User: How can a nanobody grip an exposed strand that offers backbone hydrogen bonds amid tyrosines and valines, with an arginine nearby? The target is a DUF4402 domain-containing protein from Pseudoalteromonas.

Target: MTGFAQVIEPLNFGSLVIPRNNEHSSITIYPDSHIQVNGLYVYERGNPAIMVFDSLSPGTQVFISDNVSNARLTGGSDGQYFLIEKLHYRQSHIVNQHGELTLLIGATLKTSANGNPYFDGRYTSIVEISLDY

Starting nanobody: QVQLQESGGGLVQAGDSLRLSCTTSGSISSIKTMGWFRQAPGEEREFGASIPREGYTFYADSVKGRFTISRDNAKNTVYLQMNSLKAEDTAVYYCAAGLNYVITSAGDYDYWGQGTQVTVSS

Structure prediction before any mutation:
């Protein structure tokens, strides 16, 4: 890969209110920014990730993959976590005339369902995306 | 296919109370969240309060403790009780209905009323 990757917007699930944790609640943010929730409220909305790759060969077909397998978001003082169930993105792209490719990445996040409440806090993780062209 | 009608706005003095009403009609079974927003001249529309279907309530910090959102399901009406009004509360108040559970973002509400003016004189 001879291009540069620039993260315009990191994936952000927003500020969530989770009333109870005796079963999995979920939020999905889709690449088009649509949000779907079950068992929780979105106090402030998040956004899908927006990544730009440049200096690619125009017209090249690019395939996207990931190795996400219930990766955990952690960092709250309560020992709680969230699970990233799945990433959502178009798997195949064509590099444009300017040698650029924009990748939009959504995801489904699940609560732990371990019966313990979530306290206020910031939960984060790093996930990796692979480009094959 | 959802219509919202606000009422109850007017001119009051600082310290007074006022109750706004928002009546819904049409395809109301799909509504997940009802909210009140307000807009002062030259400002963006600001979140005030929200009541999802399950009855939880959410408030902006600027109105917490003074405003109360409630719902009468038999009348398809959501109320905003505004107590201890201040000059800063002067705005057009909008009722909004959302088809999802996103609370504070005005852009995520799908239906809007025409607004009712609230003016608080000092």
């Amino acid at each position: 890969m001879t291009g540069f990757a620039q993260v315009i917007e990191p994936l952000n699930f927003g500020s969530l209110v989770i009333p109870r944790n005796n079963e999995h609640s979920s939020i999905t943010i889709y690449p088009d920014s649509h949000i779907q929730v079950n068992g929780l409220y979105v106090y402030e909305r998040g956004n899908p990730a927006i990544m730009v790759f440049d200096s690619l060969s125009p017209g090249t077909q690019v395939f996207i993959s990931d190795n996400v397998s219930n990766a955990r978001l952690t960092g709250g003082s309560d020992g709680q976590y969230f699970l990233i169930e799945k990433l959502h993105y178009r798997q195949s792209h064509i590099v444009n005339q300017h040698g650029e490719l924009t990748l939009l990445i959504g995801a489904t996040l699940k609560t732990s369902a371990n019966g313990n409440p979530y306290f206020d806090g910031r939960y984060t993780s790093i996930v990796e995306i692979s480009l094959d062209y | 296919q959802v219509q919202l009608q606000e009422s109850g706005g007017g001119l009051v003095q600082a310290g007074d109370s006022l109750r706004l009403s928002c009546t819904t009609s049409g395809s109301i079974s799909s509504i997940k969240t009802m909210g009140w927003f307000r807009q002062a001249p030259g400002e963006e529309r600001e979140f005030g309060a929200s009541i999802p279907r399950e009855g939880y309530t959410f408030y902006a910090d600027s109105v917490k403790g003074r405003f109360t959102i409630s719902r009468d399901n038999a009348k398809n009406t959501v109320y905003l009780q505004m107590n201890s009004l201040k000059a800063e509360d002067t705005a057009v108040y909008y009722c909004a209905a959302g088809l999802n559970y996103v609370i504070t973002s005005a852009g995520d509400y799908d239906y809007w009323g025409q607004g009712t003016q609230v003016t608080v004189s000092s």

Model: It has to match both backbone and side chains. The binder's CDR3 loop pairs with target Val42 and Tyr43 and reaches Arg45, while CDR2 gathers around target Tyr41. Numbering is sequential along each chain. All structures and binding outcomes here are computed, not measured.

User: Is Phe58Glu with Tyr101Trp and Asp108Ser favourable for binding?

Model: Strongly unfavourable, by prediction. Binder Phe58 rests against target Val17, Tyr41 and Tyr43, and binder Asp108 forms a salt bridge with target Arg45. The mutant has no reliable pose, perhaps because it buries one charge and removes another.

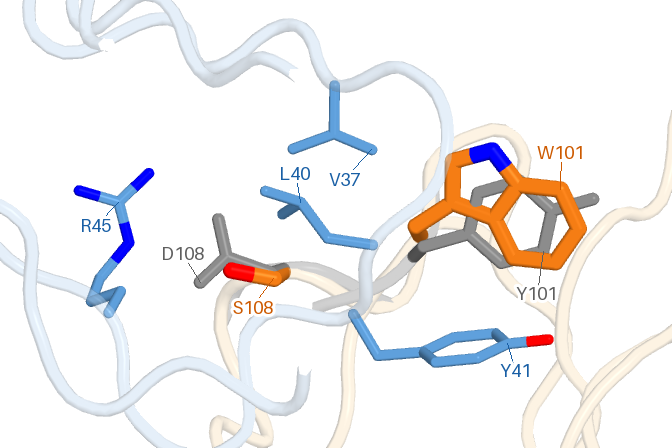
Tyr101Trp and Asp108Ser near target Val37, Tyr41 and Arg45, with old side chains gray, new ones orange and target residues blue. Throughout, dashed lines are the polar contacts of just the one model drawn; some don't hold up in repeat predictions, and the text doesn't count them.

User: Does the Tyr101Met, Ile103Phe, Thr104Met mutant gain or lose affinity?

Model: It loses much of its predicted affinity. The original residues hydrogen-bond to the target backbone at Val42 and Tyr43. The new contacts are uncertain, but extra bulk at 103 and 104 could disturb that pairing.

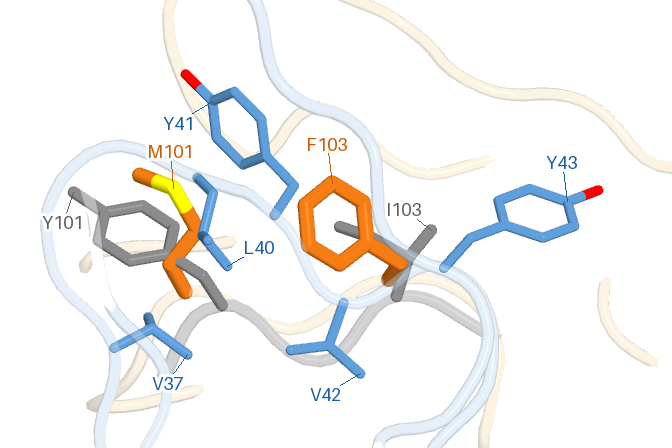
Ile103Phe and Tyr101Met beside target Tyr41, Val42 and Tyr43.

User: Would Phe58Tyr, Tyr101Val and Val102Trp be a gain or a loss?

Model: A large predicted loss. Binder Val102 sits against target Ile35 and Val42, where tryptophan may not fit, though no dependable pose emerges to confirm this.

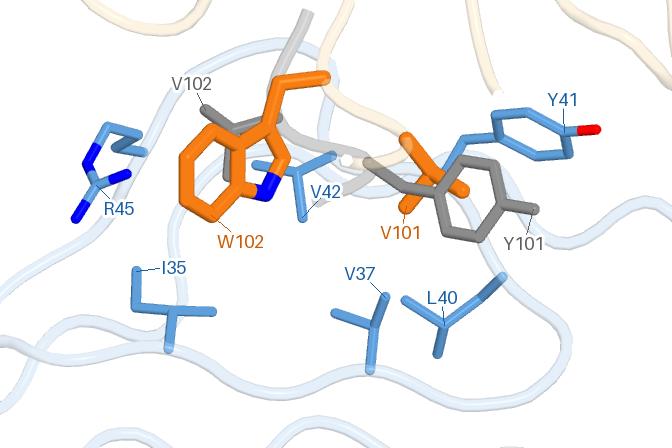
Tyr101Val and Val102Trp near target Ile35, Val37 and Val42.

User: With Pro52Ser, Ser105Asn and Asp108Ile, would binding suffer?

Model: Yes, modelled binding suffers badly. Binder Pro52 contacts target Tyr41, and binder Ser105 grazes target Arg45. The mutant's placement is unresolved, but isoleucine cannot keep the salt bridge at 108.

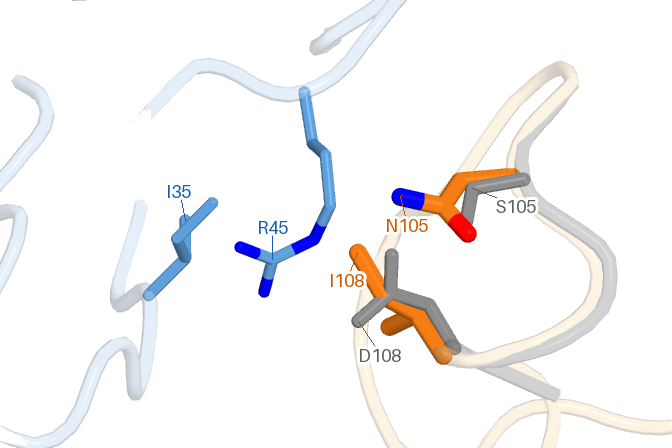
Asp108Ile and Ser105Asn with target Ile35 and Arg45.

User: Do Phe58Asp, Tyr101Asp and Ile103Pro weaken or strengthen the grip?

Model: They greatly weaken the predicted grip, leaving no clear pose. Binder Ile103 pairs with target Val42 through its backbone, and proline, which lacks an amide hydrogen, plausibly disrupts this.

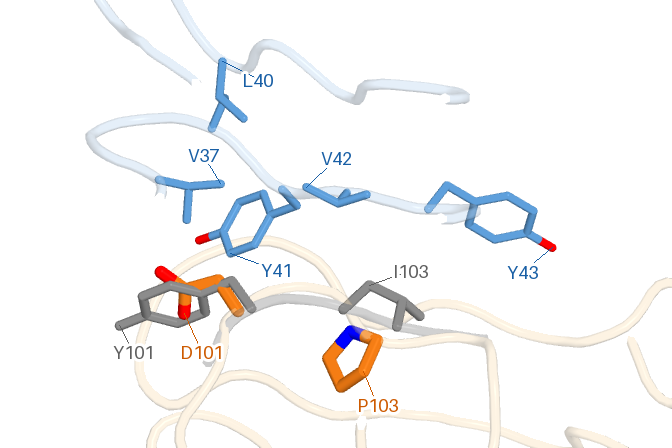
Tyr101Asp and Ile103Pro beside target Tyr41, Val42 and Tyr43.

User: Do Pro52Thr, Phe58Thr and Ile103Leu raise, lower or preserve binding?

Model: They lower predicted binding sharply. The original side chains together cover target Tyr41 and Tyr43. Threonine probably cannot replace the broad ring at 58, although the new arrangement is uncertain.

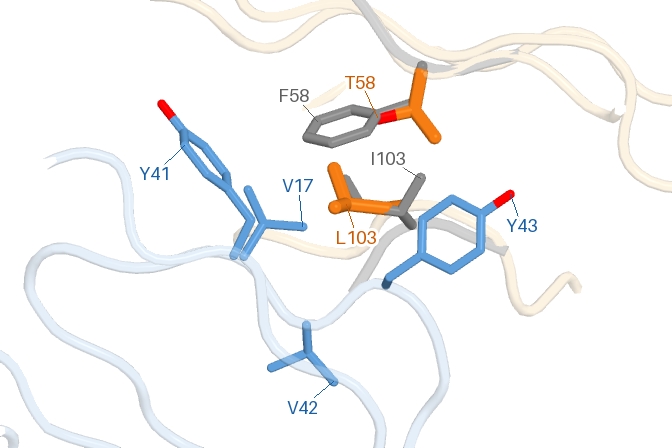
Ile103Leu and Phe58Thr near target Val17, Tyr41 and Tyr43.

User: Are Tyr56Phe, Thr104Glu and Asp108Asn favourable or unfavourable?

Model: Very unfavourable in the prediction, with no settled pose. Binder Tyr56 lies against target Pro19 and Tyr41, while binder Thr104 hydrogen-bonds to target Tyr43. Losing both hydroxyls and the charge at 108 may contribute.

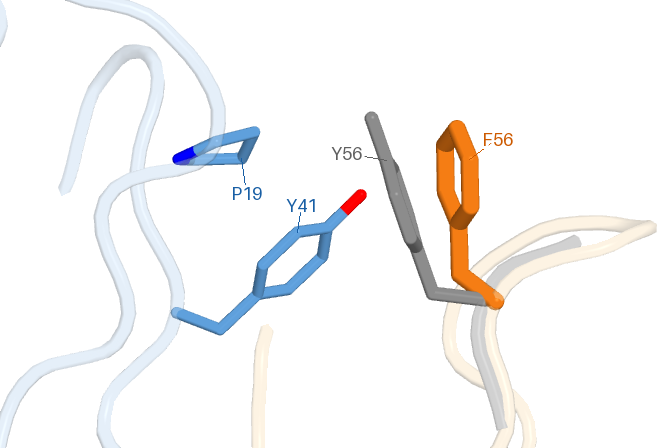
Tyr56Phe beside target Pro19 and Tyr41.

User: Does the Tyr101Pro, Ile103Val, Asp108Ile mutant gain or lose affinity?

Model: It is predicted to lose heavily and cannot be placed reliably. Proline may distort the backbone pairing with target Val42, while isoleucine removes the charge facing target Arg45.

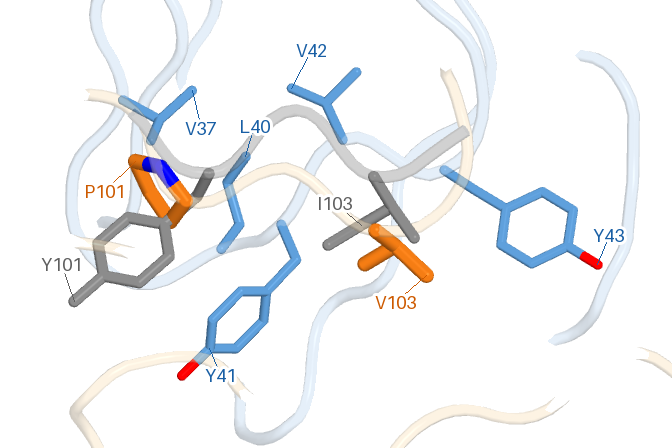
Tyr101Pro and Ile103Val near target Tyr41, Val42 and Tyr43.

User: Would Met34Val, Asn100Thr and Tyr101Asp be a gain or a loss?

Model: A predicted gain, making this the running best. Binder Asp101 gives up tyrosine's contact with target Val37 but retains the Tyr41 contact and Val42 backbone bond, suggesting the ring is dispensable. Binder Thr100 now brushes target Ile35, and binder Ile103 adds contact with target Tyr41. Position 34, in CDR1, has no consistent target contact before or after. All three mutations carry forward, and none can be credited alone.

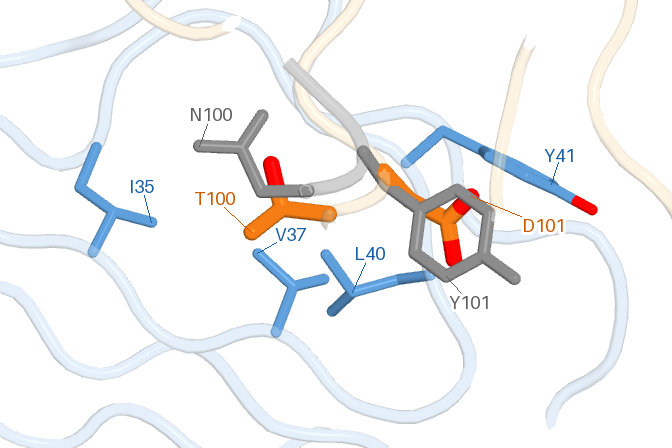
Tyr101Asp and Asn100Thr near target Ile35, Val37 and Tyr41.

User: If Tyr56Asn, Ile103Leu and Thr104Val are added, does binding suffer?

Model: Yes, predicted binding falls far below the running best. No trustworthy pose emerges, but valine lacks threonine's hydroxyl beside target Tyr43, and asparagine offers target Pro19 and Tyr41 less surface.

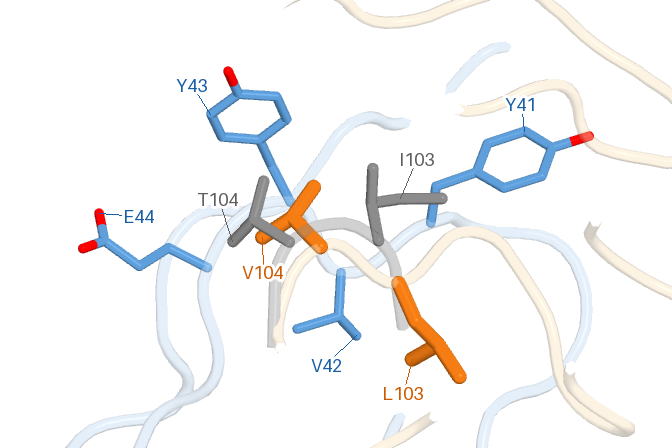
Thr104Val and Ile103Leu beside target Tyr41, Val42 and Tyr43.

User: Do Tyr56Lys, Phe58Tyr and Tyr59Phe weaken or strengthen the grip?

Model: They weaken the computed grip severely, leaving the pose undefined. Lysine replaces a ring against target Pro19 and Tyr41, and the added hydroxyl at 58 may fit poorly. Binder Tyr59 bonds to target Tyr43 through its backbone, which phenylalanine could also do.

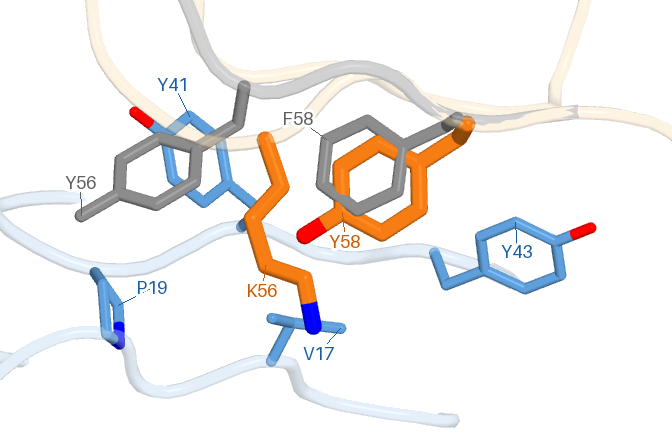
Phe58Tyr and Tyr56Lys with target Val17, Pro19, Tyr41 and Tyr43.

User: Do Pro52Ile, Glu54Tyr and Ile103Leu raise, lower or preserve binding?

Model: They lower expected binding greatly. All three original residues meet target Tyr41, binder Glu54 by a hydrogen bond. Larger CDR2 side chains might crowd that ring, but their contacts are unresolved.

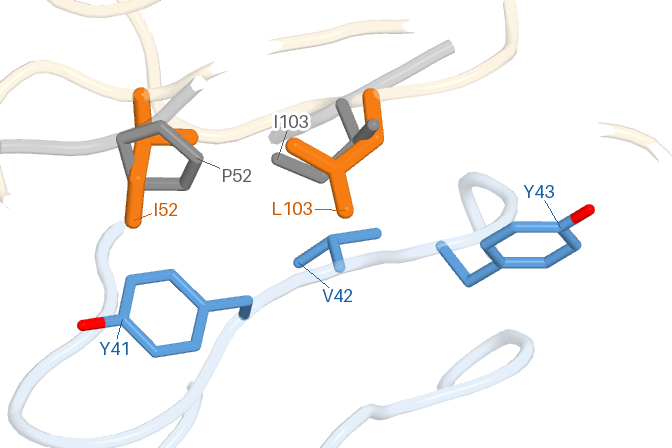
Ile103Leu and Pro52Ile near target Tyr41, Val42 and Tyr43.

User: Are Thr33Val, Glu54Asp and Val102Ile favourable or unfavourable?

Model: Favourable, by prediction, so all three join the running best. Binder Ile102 reaches target Ile35 and Val42, whereas valine in the preceding best meets only Val42, so the extra carbon may improve packing. Binder Asp54 keeps the hydrogen bond to target Tyr41, and position 33 still makes no stable contact. Binder Tyr59 loses its bond to target Tyr43. The individual contributions cannot be separated.

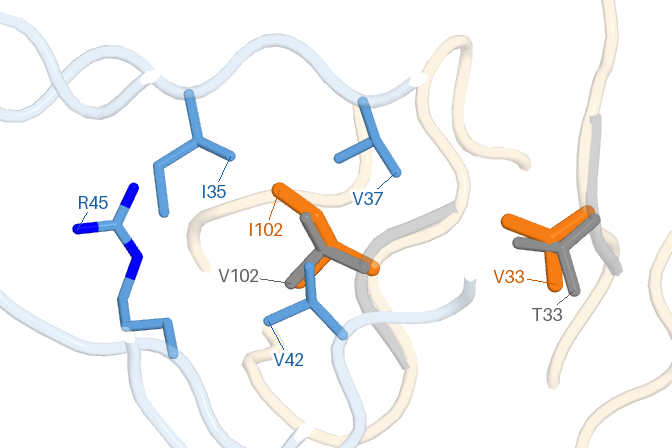
Val102Ile and Thr33Val with target Ile35, Val37 and Val42.

User: Does the Asp54Glu, Ile103Arg, Thr104Ile mutant gain or lose affinity?

Model: It loses a great deal of predicted affinity and has no convincing pose. Glutamate at 54 bonds to target Tyr41 in earlier designs, so suspicion falls on the new charge at 103 and the missing hydroxyl at 104.

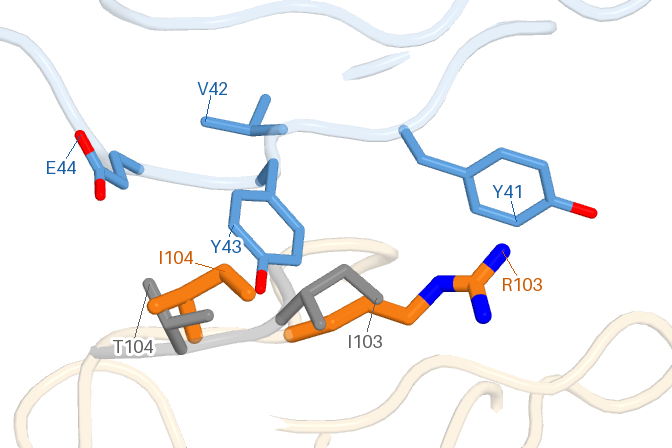
Ile103Arg and Thr104Ile beside target Tyr41, Val42 and Tyr43.

User: Would Pro52Gly, Asp101Asn and Ile103Lys be a gain or a loss?

Model: A large computed loss. All three positions contact target Tyr41 in the running best. The mutant's geometry is unclear, but glycine may loosen CDR2, and lysine brings charge where isoleucine supplies nonpolar packing.

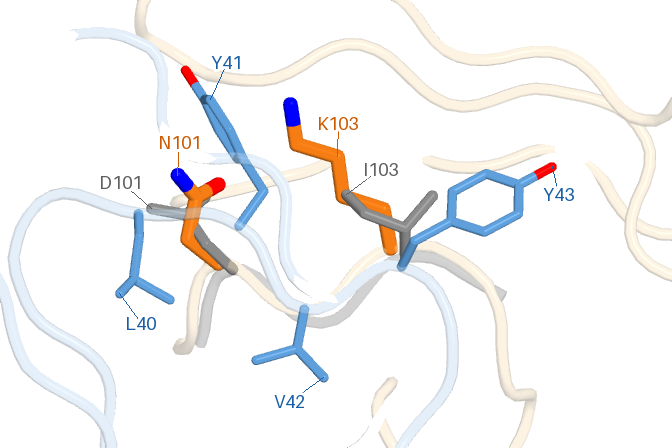
Asp101Asn and Ile103Lys near target Tyr41, Val42 and Tyr43.

User: With Tyr56Asn, Asp101Glu and Ser105Arg, would binding suffer?

Model: Yes, predicted binding suffers greatly. Binder Asn56 only skims target Pro19 and Tyr41, and binder Arg105 turns a glancing contact with target Arg45 into a probably repulsive one. Binder Ile103 stops packing against target Val42, and binder Thr104 loses its backbone pairing with target Tyr43. New contacts from binder Glu101 to target Val37 and binder Asp54 to target Tyr41 apparently cannot compensate.

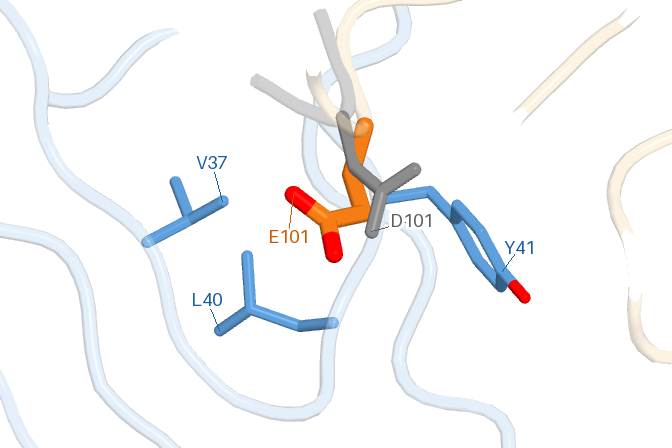
Asp101Glu beside target Val37, Leu40 and Tyr41.

User: Which design is best overall?

Model: The one carrying Thr33Val, Met34Val, Glu54Asp, Asn100Thr, Tyr101Asp and Val102Ile. Its predicted binding is far better than the starting nanobody's, with moderate confidence in the interface.

Final sequence: QVQLQESGGGLVQAGDSLRLSCTTSGSISSIKVVGWFRQAPGEEREFGASIPRDGYTFYADSVKGRFTISRDNAKNTVYLQMNSLKAEDTAVYYCAAGLTDIITSAGDYDYWGQGTQVTVSS

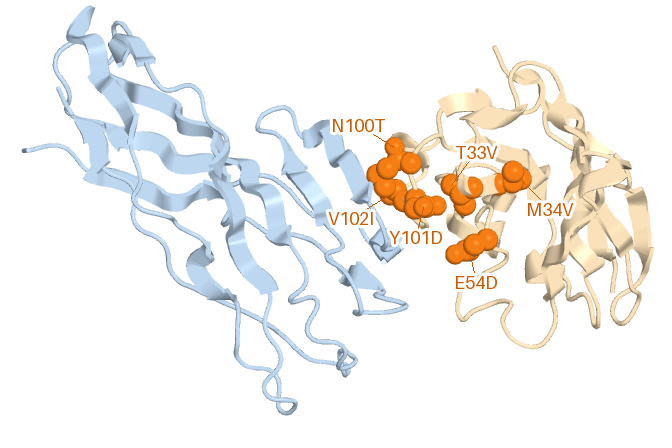
The final complex, with the target pale blue, the binder pale orange and mutated side chains as orange spheres.

User: What does this target want from a binder?

Model: The predictions favour a CDR3 whose backbone pairs with target Val42 through positions 101 and 103, and with target Tyr43 through 104. Along that binder stretch they favour threonine at 100, aspartate at 101, nonpolar isoleucines at 102 and 103, and a small hydroxyl-bearing threonine at 104, with Asp108 countering target Arg45. In CDR2, they favour Pro52, an acid at 54 and the rings of Tyr56 and Phe58 around target Tyr41.

Because the mutations come in groups, the warnings are inferences: avoid proline in the pairing stretch, very bulky residues at 102 to 104, charge at 58 or 103, loss of the CDR2 rings, and positive charge beside target Arg45.